The target is a ribonuclease P protein component from Fastidiosibacteraceae: MLRNTLAKENILRGNEISAAFDHIFHKIYTPHFSFLIAEKSDEIPAVGVIIAKKKVKSAVKRNLCRRLIKESFRRHKHLFVGKAVVAIATKSAKSAQKGELWQSLEQFISASEVL

The starting binder is an antibody Fv, numbered sequentially along each chain: VH: QVQLVQSGAEVKKPGASVKVSCKASGYTYPYLDFSWVRQAPGQGLEWMGVIDYLGNPQYAQKLQGRVTMTTDTSTSTAYMELRSLRSDDTAVYYCAREYYLAFDVWGQGTTVTVSS VL: DIQMTQSPSSLSASVGDRVTITCRASEDIYRLVSWYQQKPGKAPKLLIYAADKLQTGVPSRFSGSGSGTDFTLTISSLQPEDFATYYCQQEFDYYTFGQGTKLEIK

The site spans a target strand around K27 and Y29, a nonpolar patch including F21, L36, I50 and I88, a loop bearing K55, and a helix around A111. Binding has not been measured; every structure and outcome here is a computer prediction. Each mutant is compared with the incumbent, the best design so far.

## Heavy-chain E98→D

Heavy-chain E98 rests against target K27 and hydrogen-bonds to Y29. What happens if it is shortened?

Result: The mutant ranks worse. D98 bonds to and touches Y29 but leaves K27, suggesting that reach matters as well as charge.

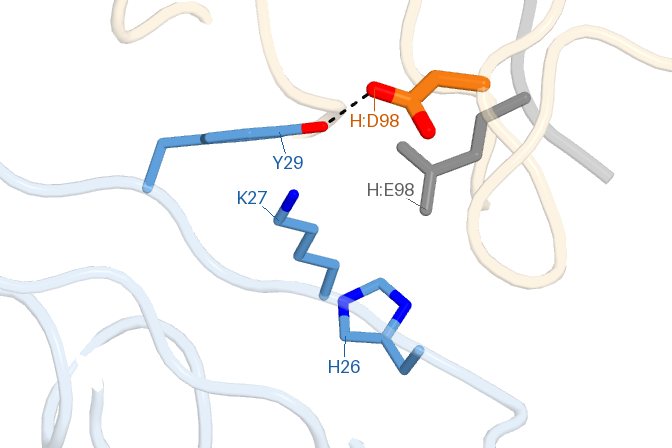
Heavy-chain E98→D near target H26, K27 and Y29, with the old side chain gray, the new orange and the target blue. These views use one predicted model apiece and draw its polar contacts as dashes; the text follows the consensus of the predictions, so the two can differ.

## Light-chain R31→Y

Light-chain R31 forms a salt bridge with target D22. How does an aromatic ring compare?

Result: The mutation is predicted to weaken binding. Y31 only grazes target S18 and F21. Light-chain E27 gains a salt bridge to target K55, apparently too little compensation for the lost one.

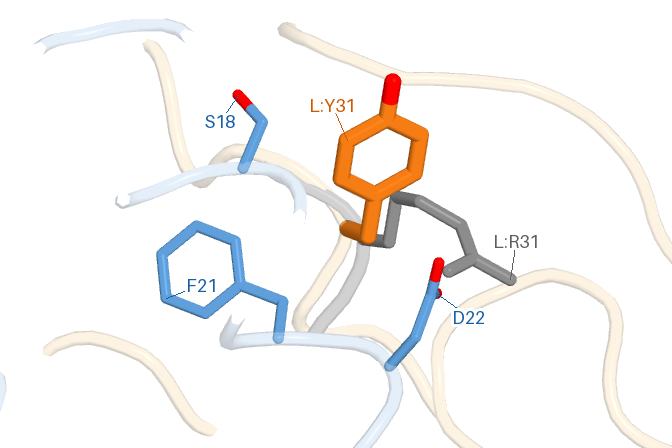
Light-chain R31→Y near target S18, F21 and D22.

## Light-chain L32→Y

Light-chain L32 sits against target F21 and L36. What does tyrosine do on this nonpolar patch?

Result: It ranks far worse. The complex cannot be modelled reliably, perhaps because the ring needs more room than leucine.

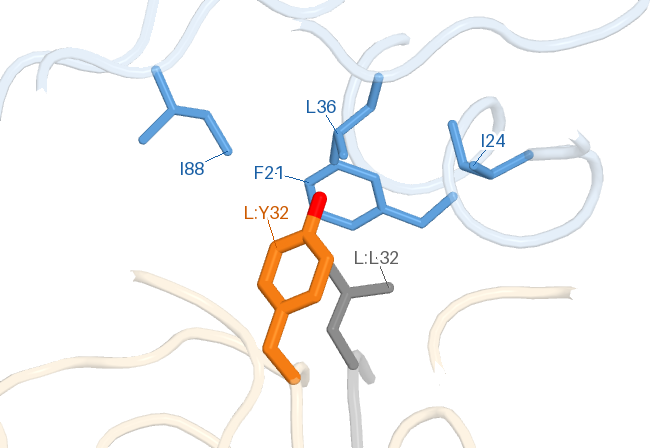
Light-chain L32→Y near target F21, I24, L36 and I88.

## Heavy-chain Q58→E

Heavy-chain Q58 lies against target T30 and P31. What follows from keeping its shape but adding charge?

Result: The predicted effect is strongly negative, and the binder's placement becomes uncertain. A carboxylate is costly to strip of water, and these uncharged neighbours probably offer little in return.

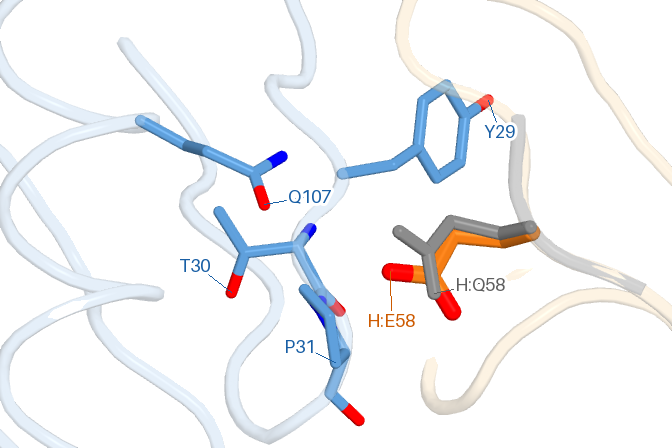
Heavy-chain Q58→E, overlaid on the earlier pose, near target Y29, T30, P31 and Q107.

## Heavy-chain L54→V

Heavy-chain L54 touches target A111. Does its length matter?

Result: The ranking is about the same. V54 still reaches A111, so either nonpolar side chain seems adequate. The incumbent keeps leucine.

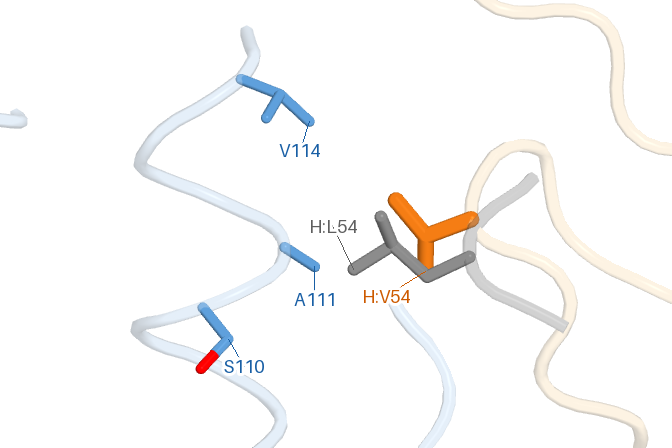
Heavy-chain L54→V near target S110, A111 and V114.

## Heavy-chain L101→Y

Heavy-chain L101 nestles against target I24. How does a larger side chain fare?

Result: The mutant is predicted to bind far worse. No trustworthy arrangement emerges; a rigid ring may crowd a space that accommodates leucine.

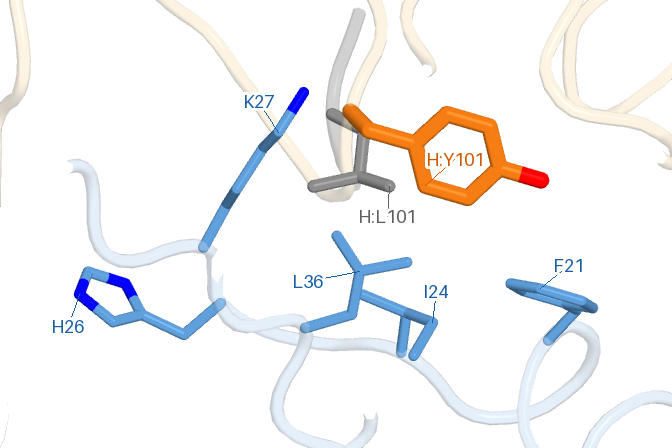
Heavy-chain L101→Y near target F21, I24, H26, K27 and L36.

## Heavy-chain V50→T

Heavy-chain V50 presses on target Y29. What changes when a methyl becomes a hydroxyl?

Result: This mutant is far inferior by the score. T50 holds no consistent contact with the target. Since threonine and valine have similar shapes, polarity is the likely problem.

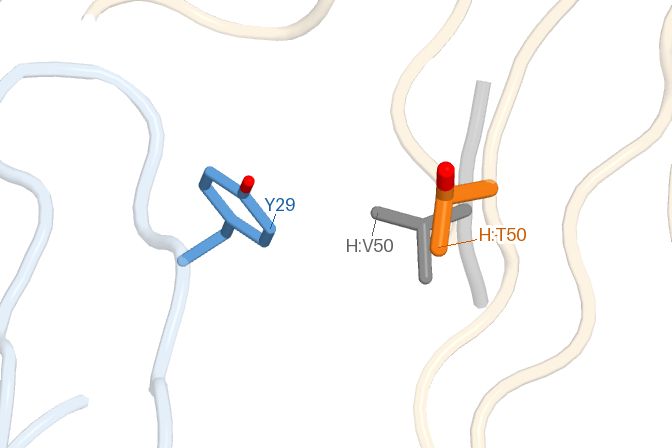
Heavy-chain V50→T near target Y29.

## Light-chain Y30→V

Light-chain Y30 spans target F21 and I50. How does a compact hydrophobic residue compare?

Result: It ranks worse. V30 keeps F21 but loses I50, so the ring's reach probably matters. New bonds elsewhere, from light-chain E27 to target K55 and light-chain R31 to the target S18 backbone, do not make up the difference.

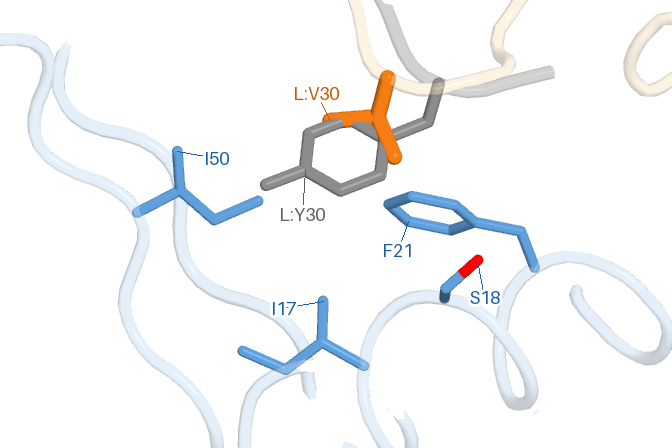
Light-chain Y30→V near target I17, S18, F21 and I50.

## Heavy-chain V50→D

Back at heavy-chain V50, beside target Y29, what does a charged residue do?

Result: Predicted binding weakens sharply, with no dependable model of the complex. Together with threonine, this suggests that the contact favors a nonpolar surface.

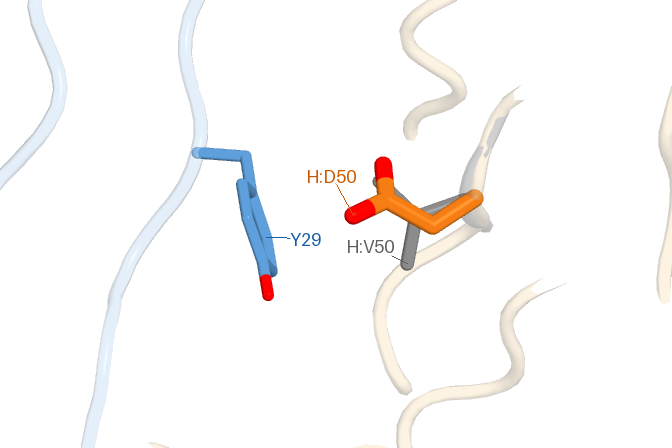
Heavy-chain V50→D, overlaid on the earlier pose, near target Y29.

## Light-chain L32→W

Light-chain L32 contacts target F21 and L36. What about tryptophan, which offers more hydrophobic surface than tyrosine?

Result: The predicted effect is heavily negative. The binder again finds no convincing position, consistent with limited space.

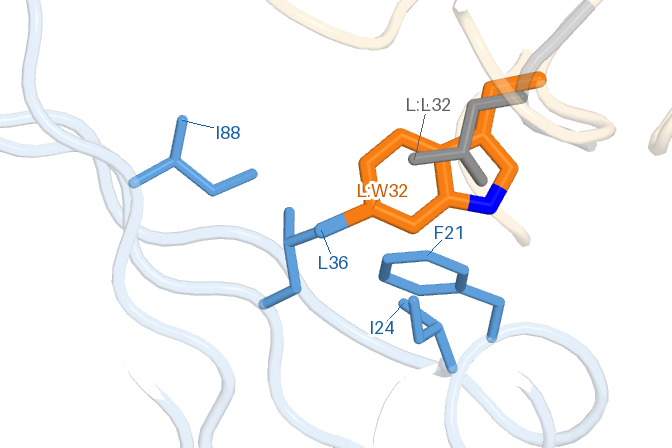
Light-chain L32→W near target F21, I24, L36 and I88.

## Light-chain L32→R

Arginine is long, flexible and charged. How does it compare with light-chain L32 against target F21 and L36?

Result: It ranks far worse, and the modelled complex is unreliable. All three replacements are larger than leucine, so size is a plausible shared cause; arginine also brings charge to a greasy patch.

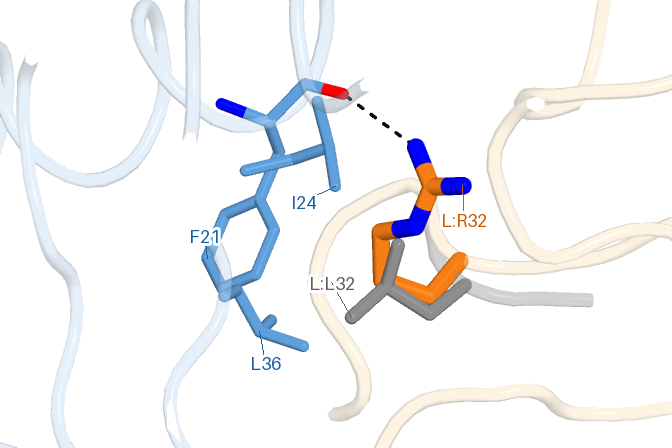
Light-chain L32→R near target F21, I24 and L36.

## Light-chain Y95→H

Light-chain Y95 both leans on target Y29 and hydrogen-bonds to it. What does a smaller polar ring do?

Result: The mutant ranks better and becomes the incumbent. H95 keeps the hydrogen bond but not the packing, and light-chain Y94 loses its bond to the target T30 backbone. These contacts do not explain the gain.

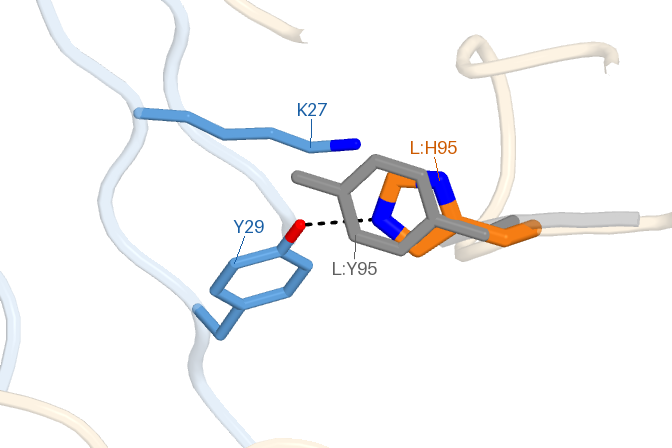
Light-chain Y95→H near target K27 and Y29.

## Heavy-chain Y100→M

In the new incumbent, heavy-chain Y100 rests on target F25. Does the ring matter?

Result: The predicted effect is roughly neutral. M100 only brushes target I24 and F25, suggesting that this contact contributes little. Tyrosine stays.

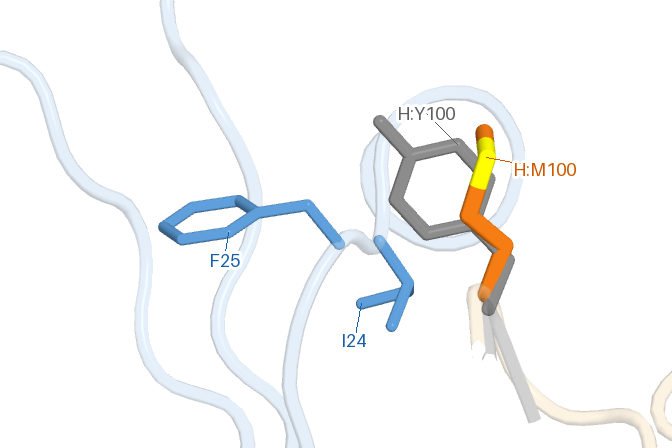
Heavy-chain Y100→M near target I24 and F25.

## Light-chain E27→R

Light-chain E27 only skims target A52, K54 and K55. What follows from reversing its charge?

Result: The mutant is predicted to bind much worse. R27 places positive charge close to K55, and heavy-chain N56 loses contact with target Q107. Repulsion is the likely cause, as charges act even without close packing.

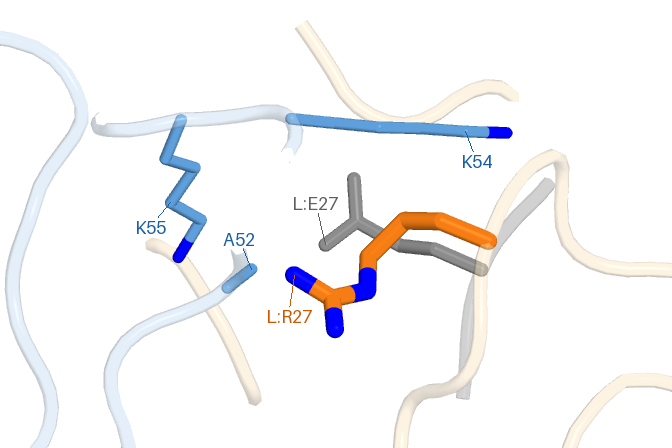
Light-chain E27→R near target A52, K54 and K55.

## Heavy-chain D33→Q

Heavy-chain D33 makes only glancing contact with target H26, K27 and Y29. How does a longer, neutral residue fare?

Result: The mutation is predicted to strengthen binding and joins H95 in the incumbent. Q33 hydrogen-bonds to the K27 backbone and lies against Y29, probably because its amide reaches farther and can donate a hydrogen bond. Heavy-chain Y53 and L101 also gain contacts with target H26, and heavy-chain L54 with target S110.

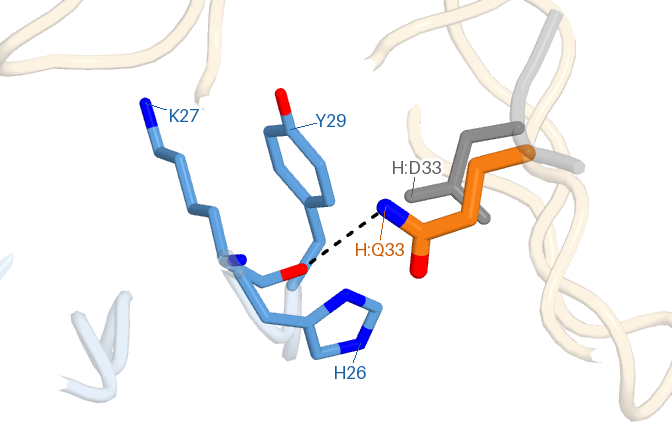
Heavy-chain D33→Q near target H26, K27 and Y29.

## Light-chain D93→L

Light-chain D93 touches target K55 and forms a salt bridge with it. What happens when leucine replaces the charge?

Result: The mutant is superior by the score and is kept. L93 fits against target K55, I88 and T90, while light-chain Y94 gains contact with T90. Covering nonpolar surface, including lysine's hydrocarbon stem, apparently outweighs the lost salt bridge.

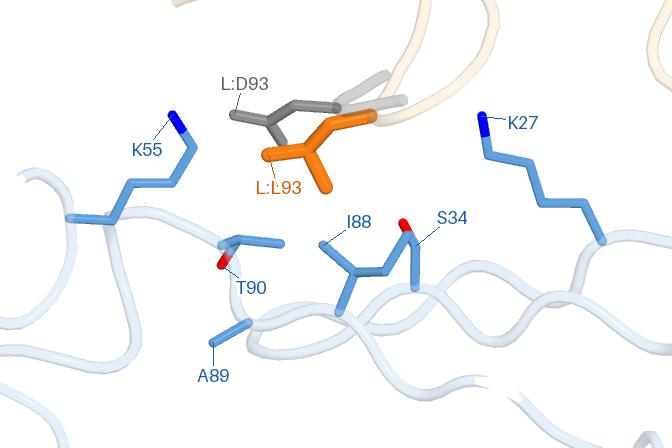
Light-chain D93→L near target K27, S34, K55, I88, A89 and T90.

## What this target wants

The best design combines heavy-chain D33→Q with light-chain Y95→H and D93→L. It ranks far better than the start, with a confidently predicted interface: VH: QVQLVQSGAEVKKPGASVKVSCKASGYTYPYLQFSWVRQAPGQGLEWMGVIDYLGNPQYAQKLQGRVTMTTDTSTSTAYMELRSLRSDDTAVYYCAREYYLAFDVWGQGTTVTVSS VL: DIQMTQSPSSLSASVGDRVTITCRASEDIYRLVSWYQQKPGKAPKLLIYAADKLQTGVPSRFSGSGSGTDFTLTISSLQPEDFATYYCQQEFLYHTFGQGTKLEIK

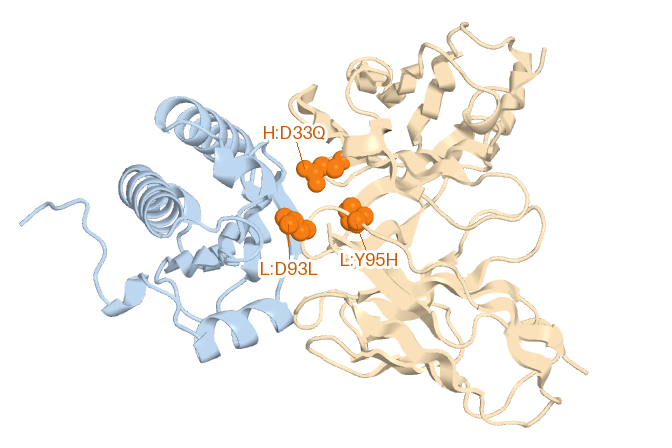
The final complex, with the target pale blue, the binder pale orange and the mutated side chains as orange spheres.

Around target Y29, the predictions favor nonpolar valine at heavy-chain 50, neutral glutamines at heavy-chain 33 and 58, and hydrogen bonds from heavy-chain E98 and light-chain H95. Heavy-chain Q33 and light-chain E91 and Y94 also bond to the target K27 backbone.

On the nonpolar surface, they favor a ring at light-chain 30 spanning target F21 and I50, and leucines at light-chain 32 by F21, light-chain 93 by I88 and heavy-chain 101 by I24. Charge is favored where light-chain R31 meets target D22 and light-chain E27 meets target K55. Heavy-chain 54 and 100 each tolerate the one alternative tried.

The predictions argue against extra bulk at light-chain 32 or heavy-chain 101, polarity at heavy-chain 50, an acid at heavy-chain 58, shortening heavy-chain 98, and positive charge facing target K55.